Biochemist: An isoleucine near the end of the target chain sits among side chains from the binder. The target is a Fis family regulatory protein from Dethiosulfatibacter aminovorans, possibly just one domain of it, and the binder is an 89-residue minibinder.

Target sequence: MKASWKLLSDMEDIIINRIMPLREAREMLERELITRAMEEAGSTYKAARLLKVSQATVARKSKKYQDDILTS

Starting binder: SEEDARRVGKAHLAVRFILGAGGVEEIKARVARIDDPEEALRAFVDWAVREKVEPKLTEFLEREMRSMSPEVLRELARRFLATIRRLAQ

Computed backbone of the complex, before any changes:
């Protein structure tokens, strides 16, 4: 049995392994998508196109998550 | 431990943001050829320090790496190299 799989369709892009507070889940997903888009694109403009949001949104969210790392 | 896992995750996230800074294609290709994960991570961090890439995150990462046990550092390095190889696909 694959503990992390749900059989709702043939393919799942997001896997939920446990129930967690909704705010935490939103933040985790957003952070992961922004991080991956930046890793692949190397530019907030390109990442914004991949994520279909404004460049300003990517820049602001990226800075927020970087600041979160720097503050305990 | 739970604290060790949290530290590794946070440090690895810092690595990932540094990788997202742009201008990293040459260093990514270079470190991808290094078989030893710890050597690869060290080379990347030394490059980021020298090139002043994301200096706040790089300084944080260096500080964390200095205080990590060998086991925790090996896990960070393993995650780093896995990320590098994923980006190469």

How do they meet?

Structural biologist: The structures are modeled, and every effect on binding is an estimate that no experiment has tested. That isoleucine, I69, and its neighbor L70 form a nonpolar target patch facing binder helices 1 and 4. Another target helix presents R31, E32, T35, R36 and E39 to binder helices 1 and 5. Each design makes swaps in the reference, the best binder so far, and is compared with it.

Biochemist: What does R16Y+F17W do?

Structural biologist: Binder R16 forms salt bridges with target E32 and E39, while F17 rests against target S62, Y65, Q66 and I69. The pair is predicted to diminish binding sharply. No reliable pose emerges, so lost charge pairing and crowding by the larger ring are only possibilities.

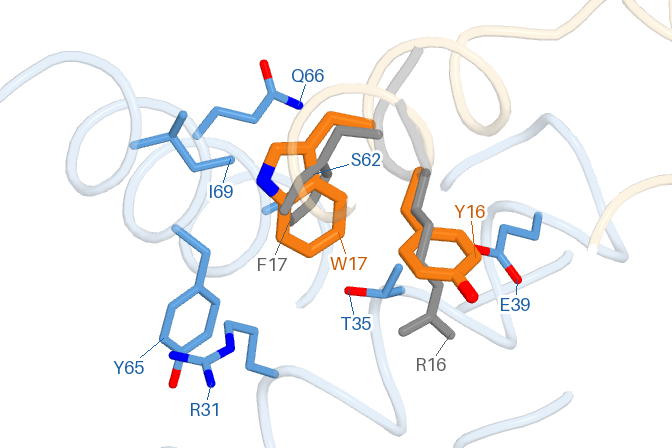
R16Y+F17W overlaid on the reference pose near target E39, Y65 and I69, with old side chains gray, new ones orange and target residues blue. The close-ups each come from a single predicted structure, whose polar contacts are dashed; the description keeps to bonds found in a majority of the models.

Biochemist: And H12L+L13D?

Structural biologist: Binder H12 has no consistent partner, and L13 lies against target R31 and I69. This is predicted to diminish binding greatly. L12 makes no lasting contact, D13 keeps only I69, and binder A14 loses I69. A carboxylate probably suits that nonpolar neighbor poorly.

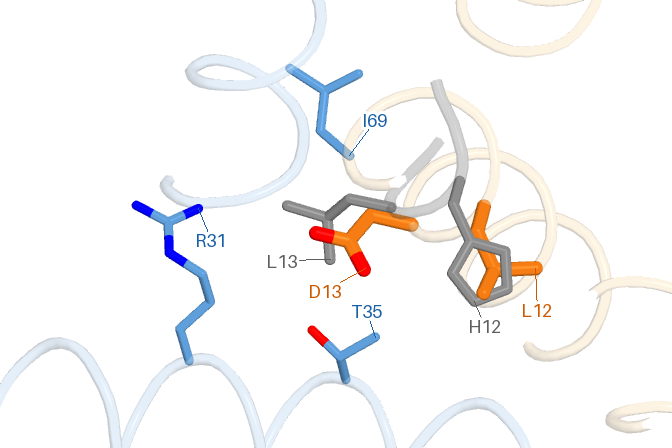
H12L+L13D beside target R31, T35 and I69.

Biochemist: What about R16L+K56R?

Structural biologist: Binder R16 pairs with the target glutamates, and K56 leans on target L70. Binding is predicted to diminish steeply, and the model cannot place the binder with confidence. Leucine cannot form salt bridges, a plausible cause, though the swaps are not separated.

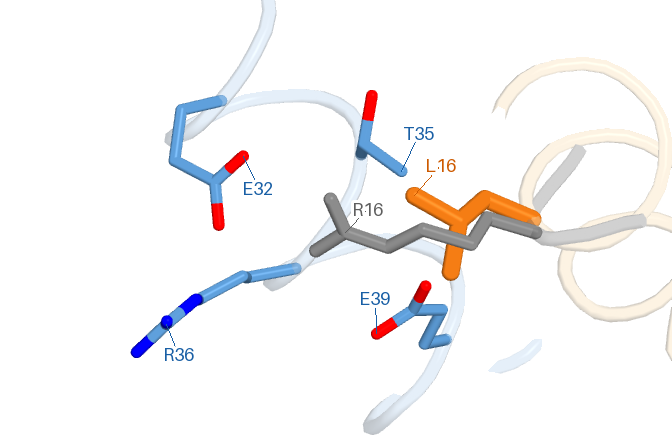
R16L overlaid on the reference pose near target E32, R36 and E39.

Biochemist: How does F60L+T83Y fare?

Structural biologist: Binder F60, on helix 4, covers target I69 and L70; T83, on helix 5, just grazes target E39. The design is predicted to boost binding and becomes the reference, so both swaps carry forward. L60 keeps both partners, while Y83 lies against E39 and hydrogen bonds to it. Binder K10 gains a hydrogen bond to the backbone of target S72, and F17 trades target S62 for T35, though L13 and A14 slip off I69. Tyrosine's reach, leucine's smaller bulk or both may help.

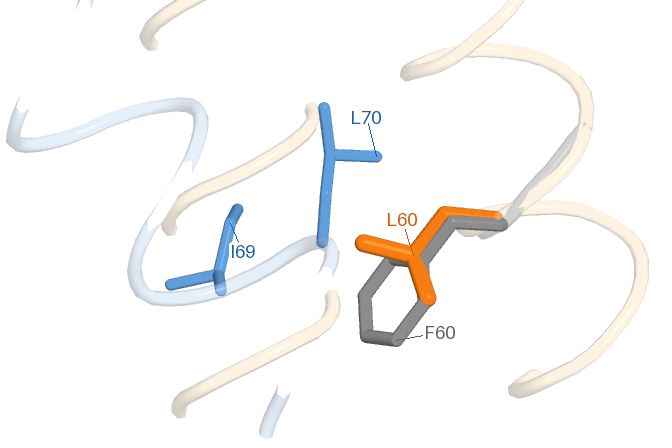
F60L beside target I69 and L70.

Biochemist: What happens with K10E+A21V?

Structural biologist: Binder K10 touches target I69 and hydrogen bonds to S72, and A21 brushes target G42. These swaps are predicted to diminish binding severely. Without a dependable pose, I can only suggest that glutamate fails to replace lysine as a hydrogen bond donor, or that valine fits badly.

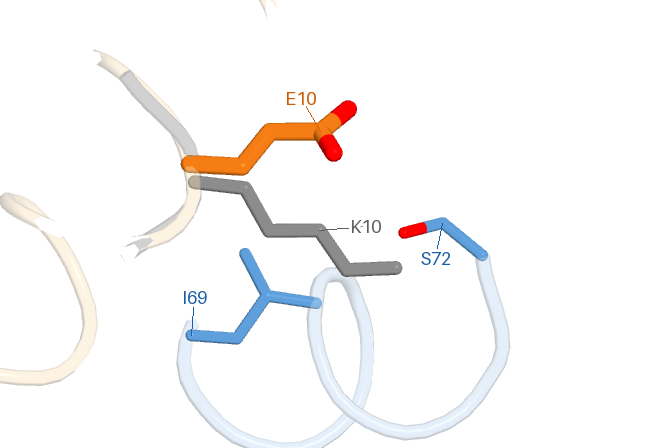
K10E overlaid on the reference pose near target I69 and S72.

Biochemist: And L13Y+L87K?

Structural biologist: Binder L13 touches target R31, while L87 hardly reaches target E39. Together they are predicted to diminish binding. Yet Y13 meets target R31 and T35 and hydrogen bonds to E32, and K87 forms a salt bridge with E39. The contacts do not explain the result.

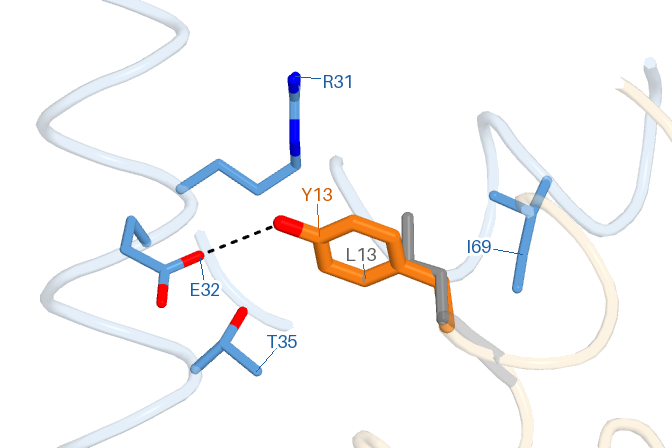
L13Y among target R31, E32, T35 and I69.

Biochemist: What comes of G20F+K56R?

Structural biologist: Binder G20 skims target M38, E39 and G42, and K56 rests on target L70. The combination is predicted to diminish binding strongly. R56 keeps L70 and F20 spreads over target M38, G42, S43 and T44, but binder R16 no longer packs against E39, nor F17 against T35. The ring may wedge helix 1 away.

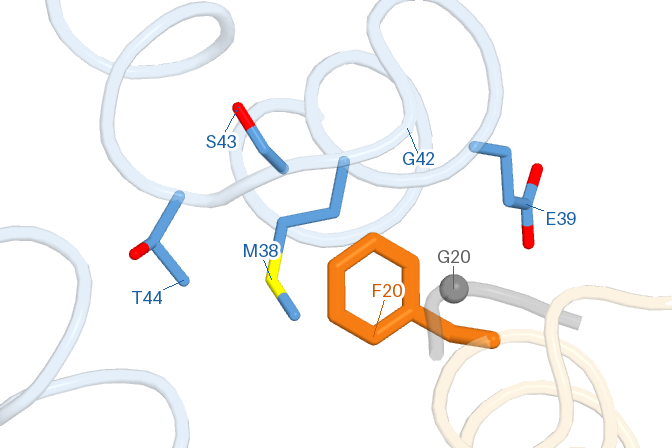
G20F beside target M38, G42, S43 and T44.

Biochemist: And G20L+Y83N?

Structural biologist: Binder G20 sits close to target M38 and E39, and Y83 both touches and hydrogen bonds to E39. Binding is predicted to diminish greatly. L20 reaches M38 and E39, while N83 keeps the hydrogen bond without the packing. Binder R16 and F17 lose the same contacts as before, K56 leaves target L70, and binder R86 approaches the like-charged target R36. Either swap could be responsible.

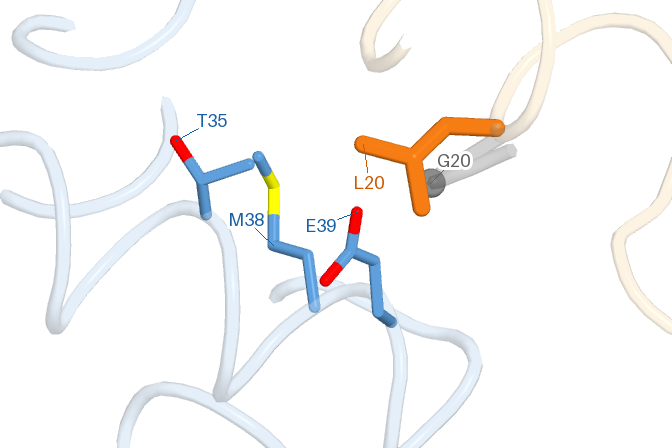
G20L beside target T35, M38 and E39.

Biochemist: What about L13I+F17L?

Structural biologist: Binder L13 meets target R31, and F17 spans target T35, Y65, Q66 and I69. This design is predicted to diminish binding. I13 switches to I69, L17 retains only Q66, and binder L57 loses I69. Leucine seems too small to cover the ring's footprint.

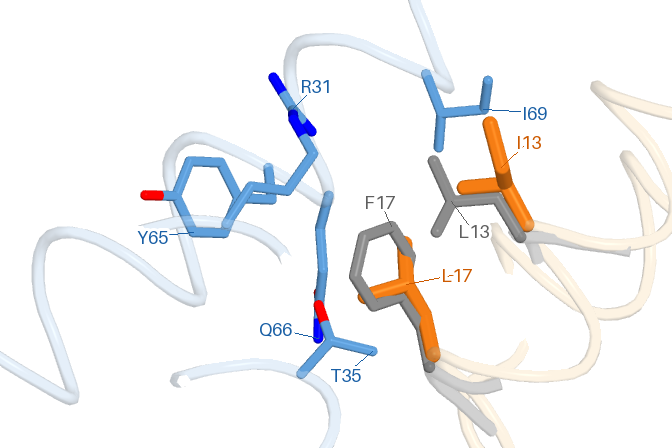
L13I+F17L among target R31, Y65, Q66 and I69.

Biochemist: How about R16V+F17I?

Structural biologist: Binder R16 holds the target glutamates, beside F17 on the surface around target Y65. Replacing both is predicted to diminish binding drastically, leaving no trustworthy pose. Short, beta-branched side chains give up charge and reach, and may also weaken the helix.

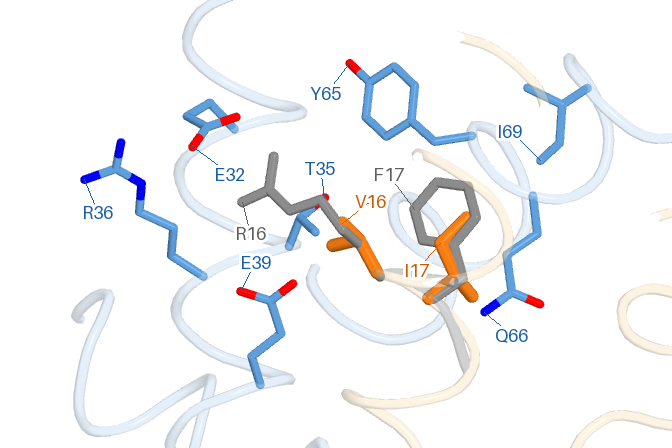
R16V+F17I overlaid on the reference pose near target E32, E39, Y65 and I69.

Biochemist: What does G20I+K56L do?

Structural biologist: Binder G20 lightly touches target M38, E39 and G42; K56 contacts target L70. The swaps are predicted to diminish binding sharply. L56 keeps L70 and I20 presses on M38 and E39, but the packing of binder R16 on E39 and F17 on T35 disappears again. Every larger residue tried at position 20 shares that pattern, suggesting that glycine lets the helices approach closely.

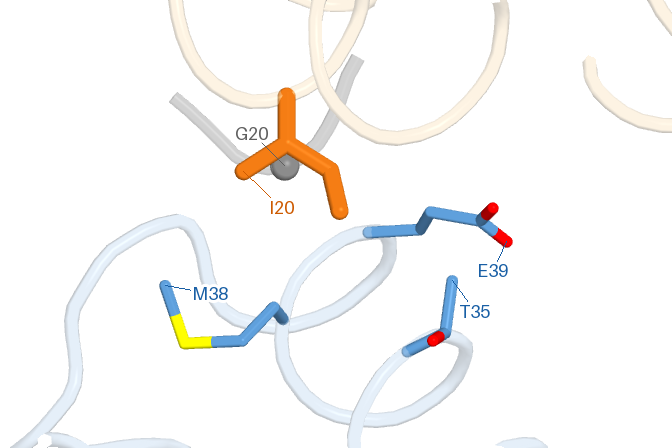
G20I beside target T35, M38 and E39.

Biochemist: And L57A+L60F?

Structural biologist: Binder L57 and L60 both cover target I69 and L70, with L57 also reaching Q66. Here binding is predicted to diminish. A57 and F60 retain only L70. Binder K56 gains a salt bridge with target D67, and helix 1 contacts rearrange, apparently without making up for the thinner packing from helix 4.

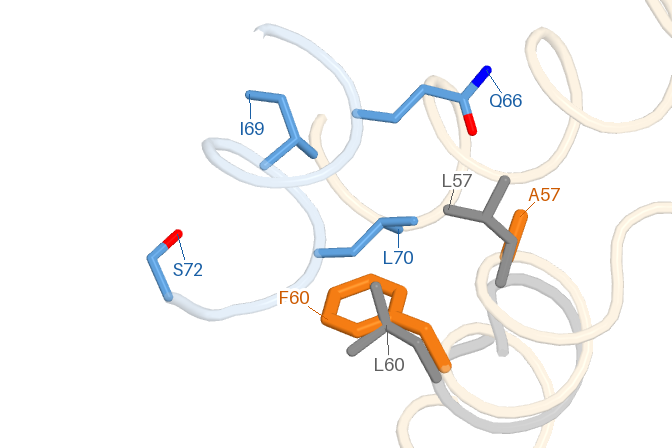
L57A+L60F near target Q66, I69 and L70.

Biochemist: What happens with A14V+R16K?

Structural biologist: Binder A14 grazes target I69, while R16 bridges target E32 and E39. This pair is predicted to diminish binding greatly. V14 rests on I69, and K16 still touches E39 but forms a salt bridge only with E32. Binder K10 loses a hydrogen bond to target S72, and L57 loses I69. Arginine's broad guanidinium may be needed to engage both acids, though valine could also be disruptive.

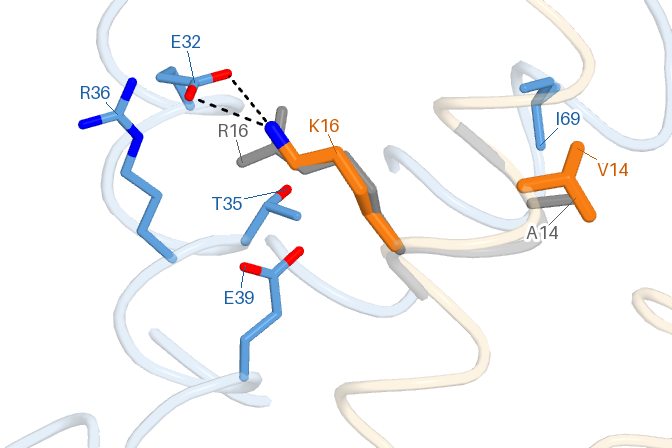
A14V+R16K near target E32, E39 and I69.

Biochemist: And A21H+L60Y?

Structural biologist: Binder A21 brushes target G42, and L60 sits on target I69 and L70. The design is predicted to diminish binding. Both new residues keep those contacts, and binder G22 gains a backbone hydrogen bond with G42, but F17 loses target T35. The bulkier ring at 60 may disturb the fit.

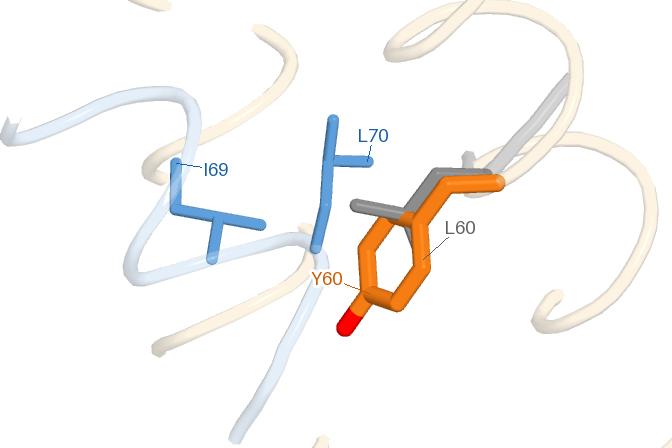
L60Y beside target I69 and L70.

Biochemist: What about R16I+L60R?

Structural biologist: Binder R16 pairs with the target glutamates, and L60 covers the nonpolar patch. Changing both is predicted to diminish binding. The pose shifts: I16 meets target M38 and E39, while R60 touches target L70 and hydrogen bonds to the backbone of Q66, D67 and I69. Binder K10 loses its hold on I69 and S72. The new bonds probably repay only part of what is lost.

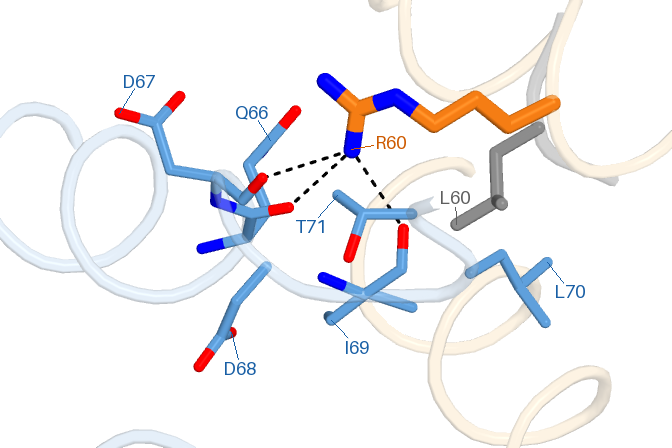
L60R near target Q66, D67, I69 and L70, with the old binder overlaid on the new pose.

Biochemist: How does L13W+K56R fare?

Structural biologist: Binder L13 touches target R31, and K56 touches target L70. These swaps are predicted to boost binding, and both enter the reference. W13 stretches across target R31, T35 and I69, while R56 keeps L70. The broad indole plausibly helps by linking both target helices, though neither swap is tested alone.

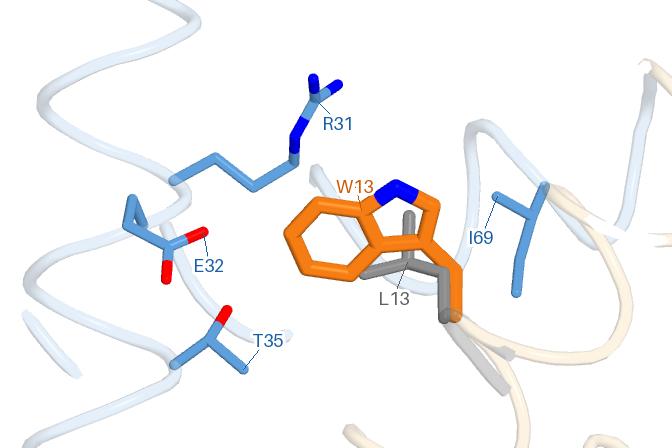
L13W among target R31, E32, T35 and I69.

Biochemist: And W13L+L60H?

Structural biologist: Binder W13 spans target R31, T35 and I69, and L60 covers I69 and L70. Binding is predicted to diminish. L13 misses T35 and H60 misses I69; binder F17 also loses T35, and K10 its bond to the target S72 backbone. Less surface at 13 and more polarity at 60 could each contribute.

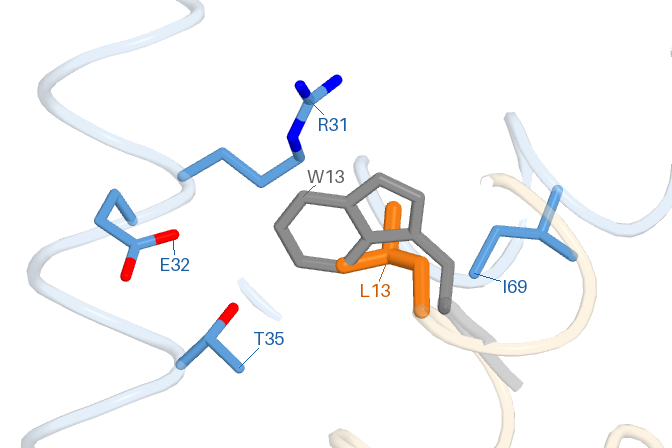
W13L among target R31, E32, T35 and I69.

Biochemist: What does A14M+R16Q do?

Structural biologist: Binder A14 scarcely meets target I69, and R16 pairs with target E32 and E39. The combination is predicted to diminish binding severely, with no convincing pose. Neutral glutamine cannot replace the salt bridges, and methionine may crowd I69.

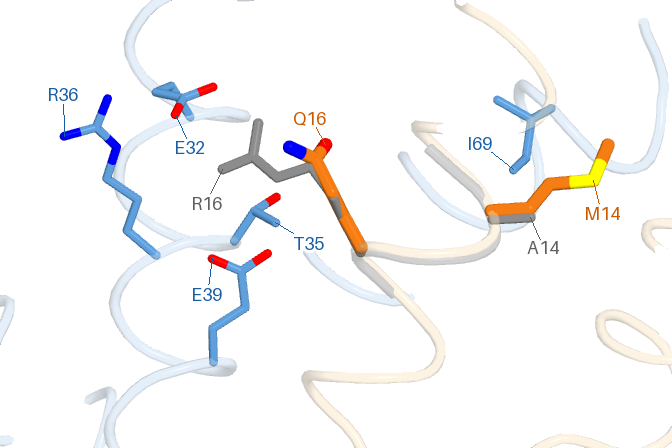
A14M+R16Q overlaid on the reference pose near target E32, E39 and I69.

Biochemist: Which design comes out best overall?

Structural biologist: The one carrying L13W+K56R+F60L+T83Y. That set is predicted to boost binding greatly over the start, with a confidently modeled interface.

Its sequence: SEEDARRVGKAHWAVRFILGAGGVEEIKARVARIDDPEEALRAFVDWAVREKVEPRLTELLEREMRSMSPEVLRELARRFLAYIRRLAQ

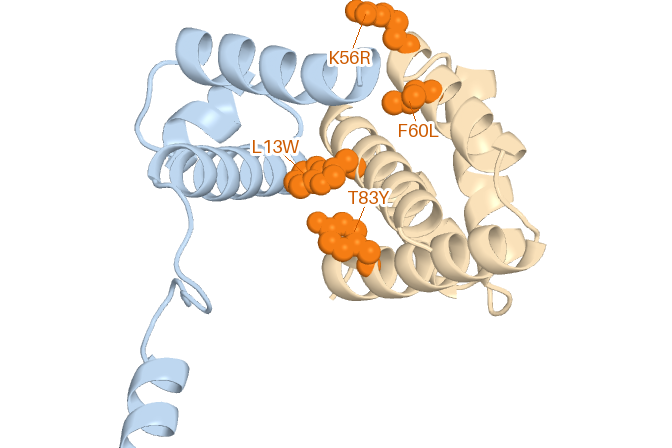
The whole final complex, with the target pale blue, the binder pale orange and side chains that differ from the start as orange spheres.

Biochemist: So what does this target want from a binder?

Structural biologist: The swaps come in pairs, so individual preferences are inferences. On binder helix 1, the predictions favor arginine at 16 between target E32 and E39, lysine at 10 donating hydrogen bonds to target S72, and tryptophan at 13 and phenylalanine at 17 spanning both target helices. On helix 4, they favor leucines at 57 and 60 over target I69 and L70, with a long side chain such as arginine at 56 alongside. On helix 5, they favor tyrosine at 83 against target E39.

They disfavor replacing binder R16, adding bulk at G20, putting acids at 10 or 13, shrinking 17 or 57, and placing rings or charge at 60. Extra contacts are not expected to help when they cost this central packing and charge pairing.